The starting design was a 122-residue nanobody directed at a helix-turn-helix transcriptional regulator from Nocardioidaceae, or possibly one domain of that protein.

Target: MSHALPPHRSEDALRLDETDLQILRLISEGVTVDGAARRVSLSERTVRRRLSSIATEMGVGTTIEAVVTAVRRGLI

Starting nanobody: QVQLQESGGGLVQAGDSLRLSCTTSGSTSRIFLTGWFRQAPGEEREFGASILSDGRINYADSVKGRFTISRDNAKNTVYLQMNSLKAEDTAVYYCAAALKINGLILIDKRYWGQGTQVTVSS

Computed backbone of the complex, before any changes:
């Protein structure tokens, strides 16, 4: 196996999967959590958990802040 | 690994156009996104434009309509065409990449170029 989880993390490093980005994009367009869950074929509970994890990974406290961060980084 | 090199910066007059290039080398097939960012003295780095591997393009409101991002995959180069330049566009311009490795999109300071200065005078 040529790759393992990196041993070090910097405050500038950010890791998301494509589903995370899709959820963020939908929320940024005004889609509800329920609507986003249907479109990505996940439960509402799972989408809320992913949004919480995204916010934590970005070092922010809210979904709105996570969306703003994603926009400012050119991701969505 | 991926290396990025900006070129095309310089001194121009307000109203002029300038084209920046970002040439990438190394594991370029892993690039998920290439973006242009800029930093004026004493300011935080700000997003300008990005192009994703699927062709989706994003622009910051401050440059929308004046700047155009494009890509030439054969040359591993992403361009930023800057038209109608203003004094407030004066900054160091950086290109940066996000990589996709094993299904994860990684954003890391290691995937930034060294920057190219753009100075717009009247």
């Amino acid at each position: 196996m040529s790759h393992a989880l990196p041993p070090h993390r910097s405050e500038d490093a950010l890791r998301l999967d494509e589903t995370d980005l899709q959820i963020l994009r939908l929320i940024s367009e005004g889609v509800t959590v329920d609507g986003a869950a249907r479109r990505v074929s996940l439960s509402e509970r799972t989408v809320r958990r992913r949004l919480s994890s995204i916010a934590t990974e970005m070092g922010v406290g809210t979904t709105i802040e996570a969306v703003v961060t994603a926009v400012r980084r050119g991701l969505i | 690994q991926v290396q990025l090199q900006e070129s095309g910066g310089g001194l121009v007059q307000a109203g002029d156009s300038l084209r920046l290039s970002c040439t990438t080398s190394g594991s370029t097939s892993r690039i998920f996104l290439t973006g242009w960012f800029r930093q004026a003295p004493g300011e935080e780095r700000e997003f300008g434009a990005s192009i994703l591997s699927d062709g989706r393009i994003n622009y910051a409101d401050s440059v929308k309509g004046r700047f155009t991002i494009s890509r030439d995959n054969a040359k591993n180069t992403v361009y930023l065409q800057m038209n109608s330049l203003k004094a407030e566009d004066t900054a160091v311009y950086y290109c940066a990449a996000a990589l996709k490795i094993n299904g994860l999109i990684l954003i890391d300071k290691r995937y930034w170029g060294q920057g190219t200065q753009v100075t717009v005078s009247s």

Numbering runs sequentially along each chain, without an antibody scheme. All structures and binding effects described here came from structure prediction, and none from the bench.

The nanobody's CDR3 lay along a target loop, with Ile105 and Ile107 hydrogen bonding backbone to backbone with target Leu16 and Leu14. Nearby, nanobody Lys100 formed a salt bridge with target Glu18, and Phe32 rested on target Glu18 and Leu21. Nanobody Leu33, Phe37, Phe47, Ser50 and Asn58 gathered around the target's C-terminal end, Arg72 to Ile76.

## Round 1

Three CDR3 swaps came together: p.Asn102Arg, p.Gly103Glu and p.Asp108Ser. Asn102 had no stable target contact, Gly103 grazed target Asp17 and Glu18, and Asp108 grazed target Asp12 and Ala13.

The modelled interface deteriorated. Arg102 found no partner, Glu103 and Ser108 made only glancing contacts, and nanobody Leu104 lost its contact with target Asp17. Placing a glutamate beside that aspartate may have caused repulsion, though no swap was tested alone.

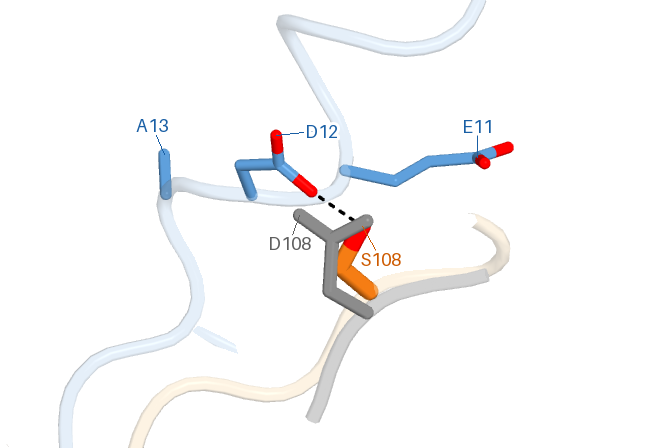
The p.Asp108Ser swap, with the old side chain gray, the new one orange, and target Glu11, Asp12 and Ala13 blue. These views use one predicted model apiece and draw its polar contacts as dashes; the description keeps to bonds found in a majority of the models.

## Round 2

The single swap p.Ile107Ala shortened a CDR3 side chain that lay against target Leu14 and Leu75.

It was predicted to diminish binding sharply. Ala107 kept the backbone hydrogen bond to Leu14 but lost both side-chain contacts. The likely cost was a hydrophobic gap between the two leucines, with nothing else in this design to fill it.

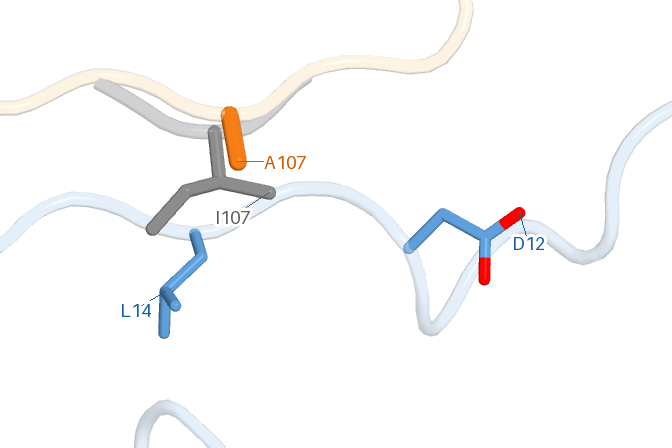
The p.Ile107Ala swap near target Asp12 and Leu14, with the old binder laid onto the new pose.

## Round 3

Next, p.Phe32Val replaced the CDR1 ring resting on target Glu18 and Leu21, while p.Ile101Trp enlarged a CDR3 residue with no lasting target contact.

This pair underperformed in silico. Val32 only brushed Glu18, and Trp101 engaged nothing. Nanobody Leu104 and Ile107 gained contacts, but Lys100 lost its salt bridge and Asp54 came near the like-charged target Glu18. Valine was plausibly too short to cover this helix.

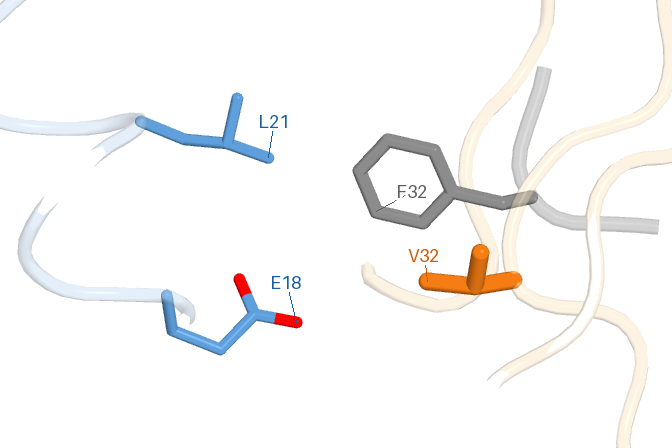
The p.Phe32Val swap beside target Glu18 and Leu21.

## Round 4

This round combined p.Leu52Phe, p.Ile105Leu and p.Ile107Ala. In CDR2, Leu52 skimmed target Arg25, Gly74 and Leu75. Ile105 leaned on target Glu18 and Leu21, and Ile107 on target Leu14 and Leu75.

The variant badly underperformed the running best in silico and could not be placed reliably on the target. Ala107 had already been costly in this background, so the other swaps could not be judged.

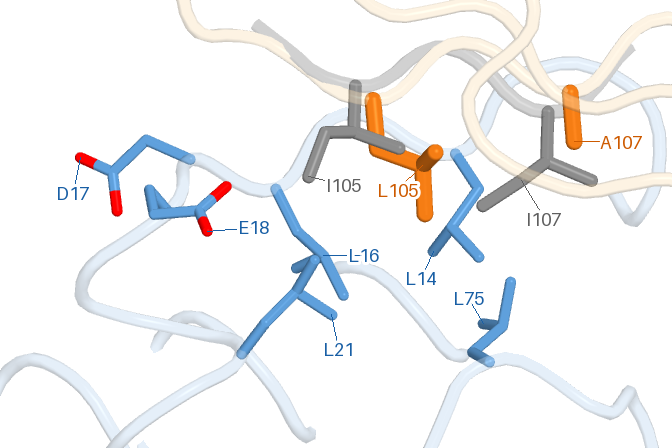
The p.Ile105Leu and p.Ile107Ala swaps among target Leu14, Leu16, Glu18, Leu21 and Leu75.

## Round 5

Here p.Arg56Asp reversed a CDR2 charge lying against target Arg25. With it came p.Ile105Trp and p.Ile107Ala, altering both isoleucines whose backbones paired with the target loop.

The modelled interface deteriorated severely, leaving no dependable pose. Aspartate should in principle suit a neighbouring arginine, but any benefit may have been swamped by the CDR3 changes.

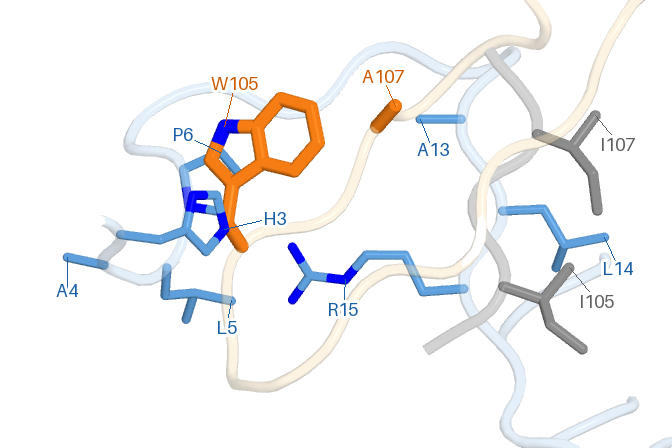
The p.Ile105Trp and p.Ile107Ala swaps with target Ala13, Leu14 and Arg15, the variant laid onto the earlier design's pose.

## Round 6

The swaps were p.Leu33Pro, at a CDR1 residue touching target Leu75, and p.Asn102Thr, at one with no regular partner.

Together they were predicted to diminish binding greatly, and the binder's placement became uncertain. Proline restricts the backbone and lacks leucine's reach, making it the likelier, though unproven, cause.

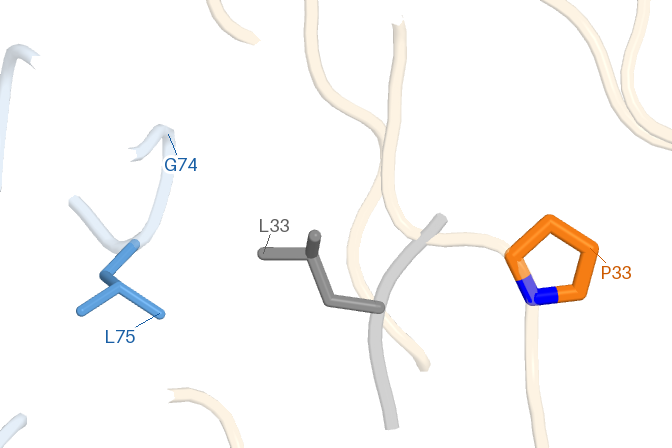
The p.Leu33Pro swap near target Gly74 and Leu75, the variant laid onto the earlier design's pose.

## Round 7

In CDR2, p.Ser50Met replaced a small residue that sat against target Gly74 and hydrogen bonded to its backbone.

With this change alone, the modelled interface deteriorated drastically and no credible pose emerged. Methionine cannot supply the hydroxyl's hydrogen bond, and its length probably crowded a spot where the two chains came very close.

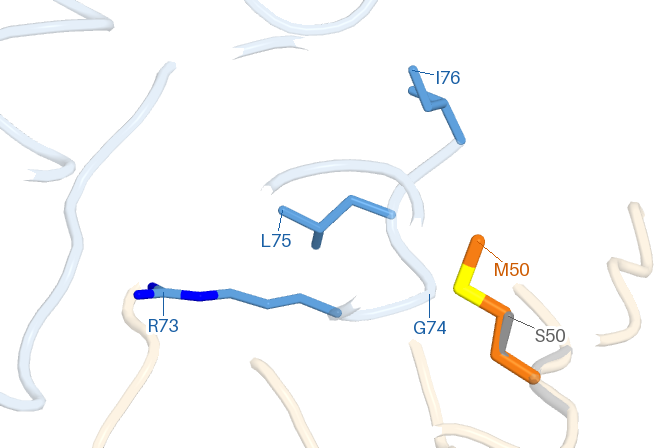
The p.Ser50Met swap by target Arg73 to Ile76, the variant laid onto the earlier design's pose.

## Round 8

Another lone swap, p.Leu104Ala, trimmed the CDR3 side chain resting on target Asp17.

The trimmed design underperformed in silico by a wide margin, with no trustworthy placement. That modest contact hardly explains so large an effect. Leucine may also have shielded the adjacent backbone pairing or helped shape CDR3.

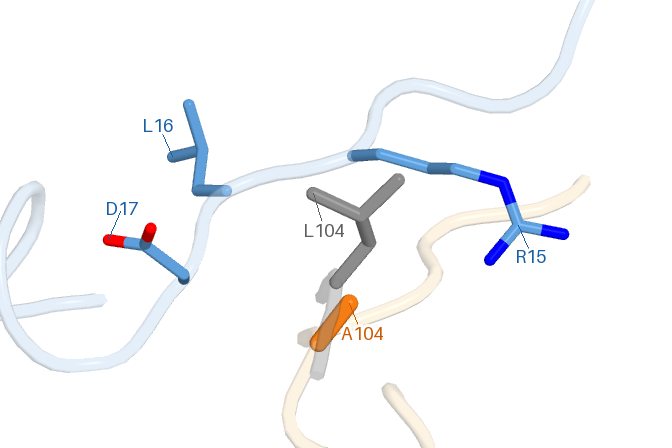
The p.Leu104Ala swap beside target Arg15, Leu16 and Asp17.

## Round 9

All three CDRs changed, through p.Leu33Phe, p.Asn58Tyr and p.Ile105Met. Leu33 touched target Leu75, Asn58 hydrogen bonded to the backbone of target Gly74 and met Ile76, and Ile105 covered target Glu18 and Leu21.

The combination was predicted to diminish binding heavily and gave no settled pose. Two new rings may have overcrowded the target's C-terminus, but the blame could not be divided.

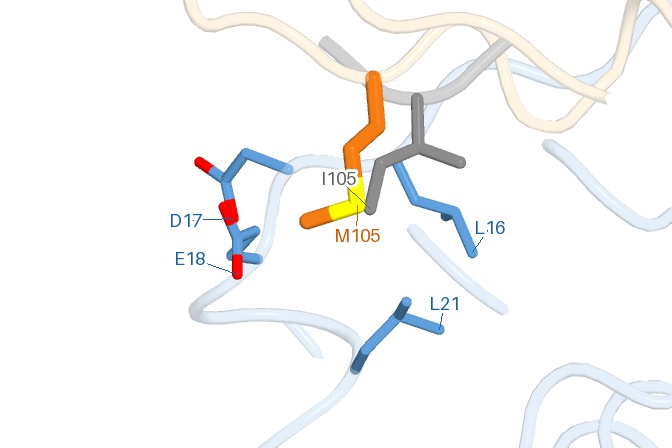
The p.Ile105Met swap near target Leu16, Asp17, Glu18 and Leu21, the variant laid onto the earlier design's pose.

## Round 10

This time p.Ser50Arg accompanied p.Leu106Ile and p.Ile107Val. Ser50 bonded to target Gly74, Leu106 lay along target Arg15, and Ile107 met target Leu14 and Leu75.

The modelled interface deteriorated steeply, and the pose was unresolved. Arginine, like methionine earlier, was probably too long for position 50, although the conservative CDR3 swaps could also have contributed.

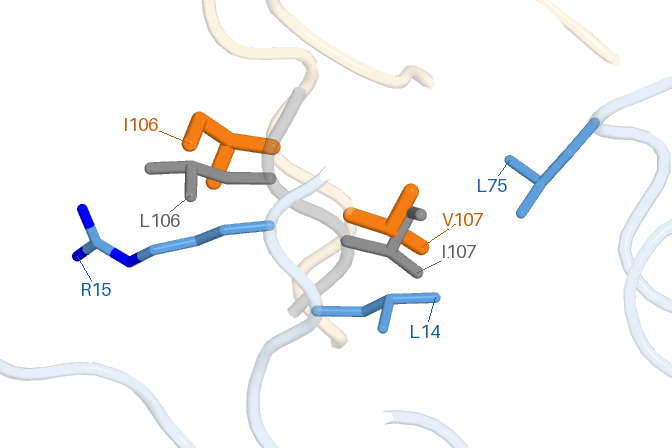
The p.Ile107Val and p.Leu106Ile swaps with target Leu14, Arg15 and Leu75.

## Round 11

In CDR1, p.Thr34Ile changed a residue with no consistent target contact. In CDR3, p.Lys109Tyr replaced a lysine lying against target Asp12.

The pair outperformed the starting design in silico and became the running best. Ile34 stayed off the target, while Tyr109 hydrogen bonded to the backbone of target Arg73. Nanobody Leu104 and Ile107 gained contacts with target Arg15 and Leu16, as Leu33 and Phe37 lost theirs with target Leu75 and Arg73. Tyrosine may have reseated CDR3, but an internal effect of Ile34 was also possible.

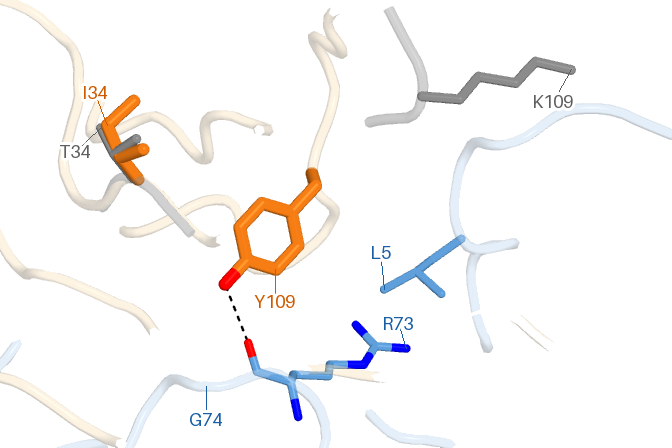
The p.Lys109Tyr and p.Thr34Ile swaps with target Leu5, Arg73 and Gly74, the old binder laid onto the new pose.

## Round 12

On that background, p.Arg110Phe exchanged a CDR3 arginine that had no steady hold on the target.

The swap was predicted to boost binding and was carried forward. Phe110 only grazed target Arg73, but its neighbours shifted. Nanobody Ile107 took over from Tyr109 in hydrogen bonding to Arg73, Asp108 bonded to the backbone of target Leu14, and Leu33 regained target Leu75. Removing a positive charge near Arg73 may have let the loop settle closer.

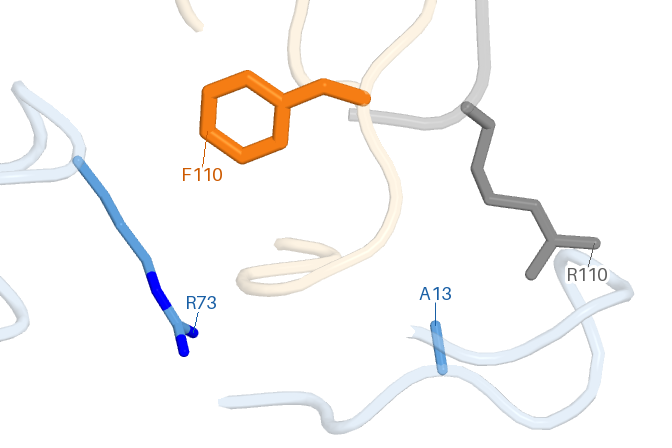
The p.Arg110Phe swap near target Ala13 and Arg73.

## Round 13

Two hydrophobic residues became polar through p.Leu33Asn and p.Ile105Ser. Leu33 now touched target Gly74 and Leu75, and Ile105 touched target Asp17, Glu18 and Leu21.

Against the running best, the variant underperformed greatly in silico and lacked a convincing pose. Short polar side chains presumably made poor partners for the two target leucines.

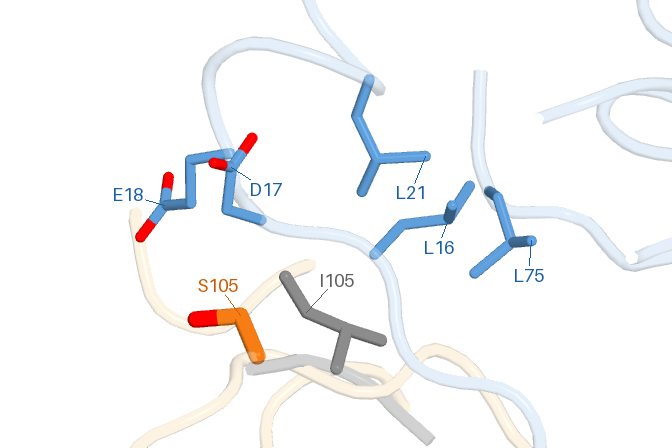
The p.Ile105Ser swap with target Leu16, Asp17, Glu18 and Leu21, the variant laid onto the earlier design's pose.

## Round 14

CDR3 received p.Lys100Tyr, p.Leu106Asn and p.Asp108Tyr. Lys100 held the salt bridge to target Glu18, Leu106 covered target Ala13 and Arg15, and Asp108 touched target Pro7 and bonded to the Leu14 backbone.

The modelled interface deteriorated substantially. Tyr100 offered Glu18 only a neutral hydrogen bond, and Asn106 scarcely reached Arg15. Tyr108 met target Arg9 and Leu14 without the hydrogen bond, while nanobody Tyr109 lost Arg9. Several weakened contacts probably added up.

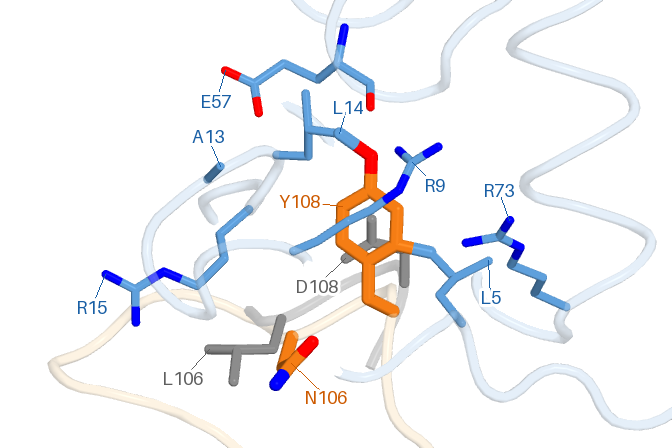
The p.Asp108Tyr and p.Leu106Asn swaps among target Arg9, Ala13, Leu14 and Arg15.

## Round 15

Aromatic rings entered through p.Leu33Trp and p.Gly103Phe. Leu33 sat against target Gly74 and Leu75, and Gly103 lightly touched target Leu16 and Asp17.

These swaps were predicted to diminish binding steeply, and no reliable complex was obtained. Tryptophan may have overfilled its space, or CDR3 may have needed glycine's flexibility to turn.

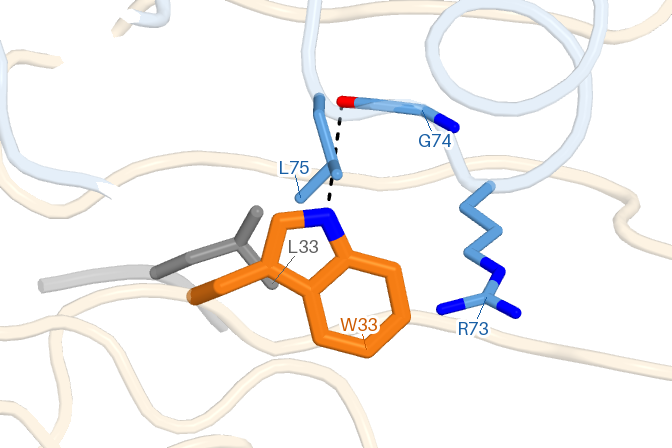
The p.Leu33Trp swap beside target Arg73, Gly74 and Leu75.

## Round 16

Here p.Asn58Leu removed the amide at the Gly74 hydrogen bond, next to target Ile76, and p.Leu104Asp replaced the leucine spanning target Arg15 and Asp17.

The result fell far short, underperforming in silico with its placement in doubt. Leucine has no side-chain hydrogen bond donor, and Asp104 could have been repelled by target Asp17. Either might have been enough.

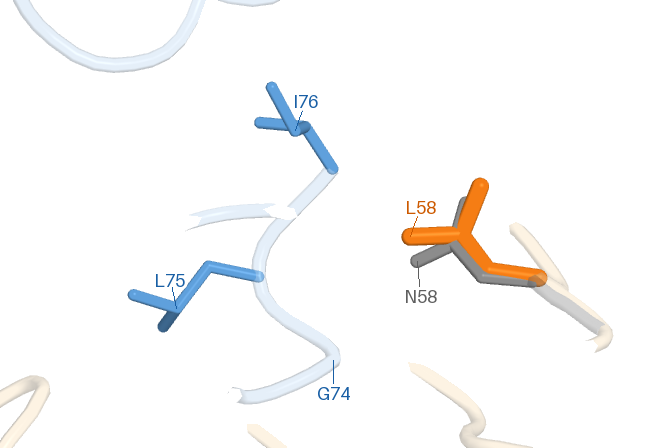
The p.Asn58Leu swap by target Gly74, Leu75 and Ile76, the variant laid onto the earlier design's pose.

## Round 17

The swaps were p.Asp54Ser, p.Ala98Leu and p.Ile107Ala. Neither Asp54 in CDR2 nor Ala98 in CDR3 had a lasting target contact. Ile107 touched target Leu14, Leu16, Met58 and Leu75, and hydrogen bonded to Leu14 and Arg73.

The modelled interface improved, and all three swaps were kept. Ala107 retained the backbone pairing and contact with Leu14 and Leu16, while Leu98 now reached Leu75. Ser54 touched nothing steadily, but nanobody Arg56 gained a salt bridge to target Glu29. Leu98 plausibly filled the gap that Ala107 had left in round 2, although the background also differed and no swap was isolated here.

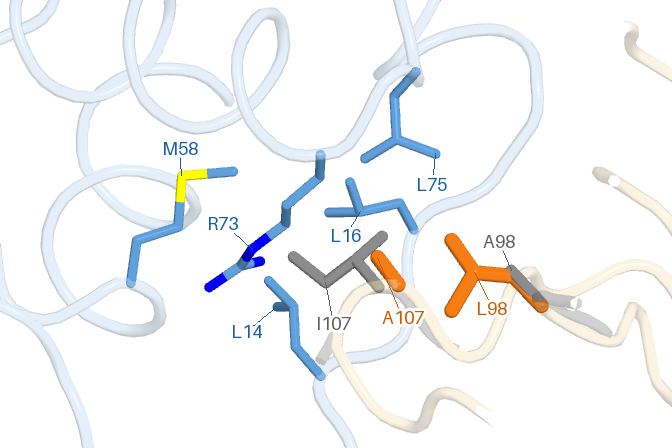
The p.Ile107Ala and p.Ala98Leu swaps among target Leu14, Leu16, Met58, Arg73 and Leu75.

## The final design

The best design overall carried p.Thr34Ile, p.Asp54Ser, p.Ala98Leu, p.Ile107Ala, p.Lys109Tyr and p.Arg110Phe. It far outperformed the start in silico, with a confidently predicted interface.

Final nanobody: QVQLQESGGGLVQAGDSLRLSCTTSGSTSRIFLIGWFRQAPGEEREFGASILSSGRINYADSVKGRFTISRDNAKNTVYLQMNSLKAEDTAVYYCAALLKINGLILADYFYWGQGTQVTVSS

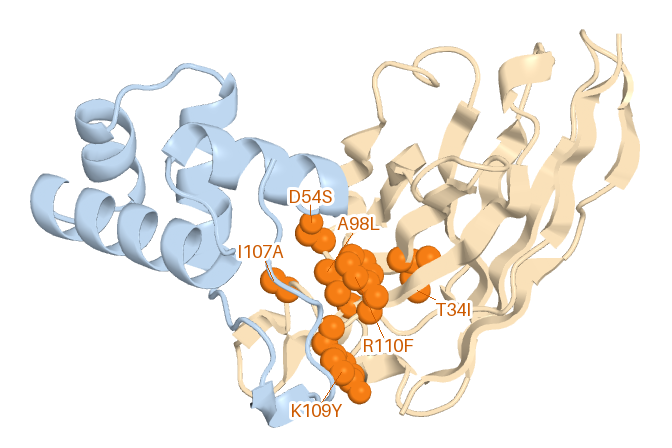
The whole final complex, with the target pale blue, the binder pale orange, and side chains differing from the start as orange spheres.

The predictions favored a binder that gripped both the target's Ala13 to Asp17 loop and its C-terminal end. Along the loop, that meant backbone pairing from nanobody positions 105 and 107, hydrophobic side chains at 104 to 106, and a hydrogen-bonding aspartate at 108. Aromatic residues at 109 and 110 met target His8 to Ser10 and Arg73, respectively. Nanobody Phe32 and Ile105 covered target Leu21, while Lys100 and Arg56 supplied positive charges for target Glu18 and Glu29.

At the C-terminal end, the models favored small polar Ser50 and Asn58 bonding to the backbone of target Gly74, with Phe47 alongside. Target Leu75 called for aliphatic cover, from nanobody Leu33 together with Ile107 or Leu98.

The clearest things to avoid, each seen in a single swap, were a long side chain at 50, trimming Leu104 to alanine, and shrinking 107 with nothing to take its place. Replacing Leu33 or Ile105, or adding acidic residues near target Asp17, also fared poorly in prediction, but only in combinations, so those warnings were less certain.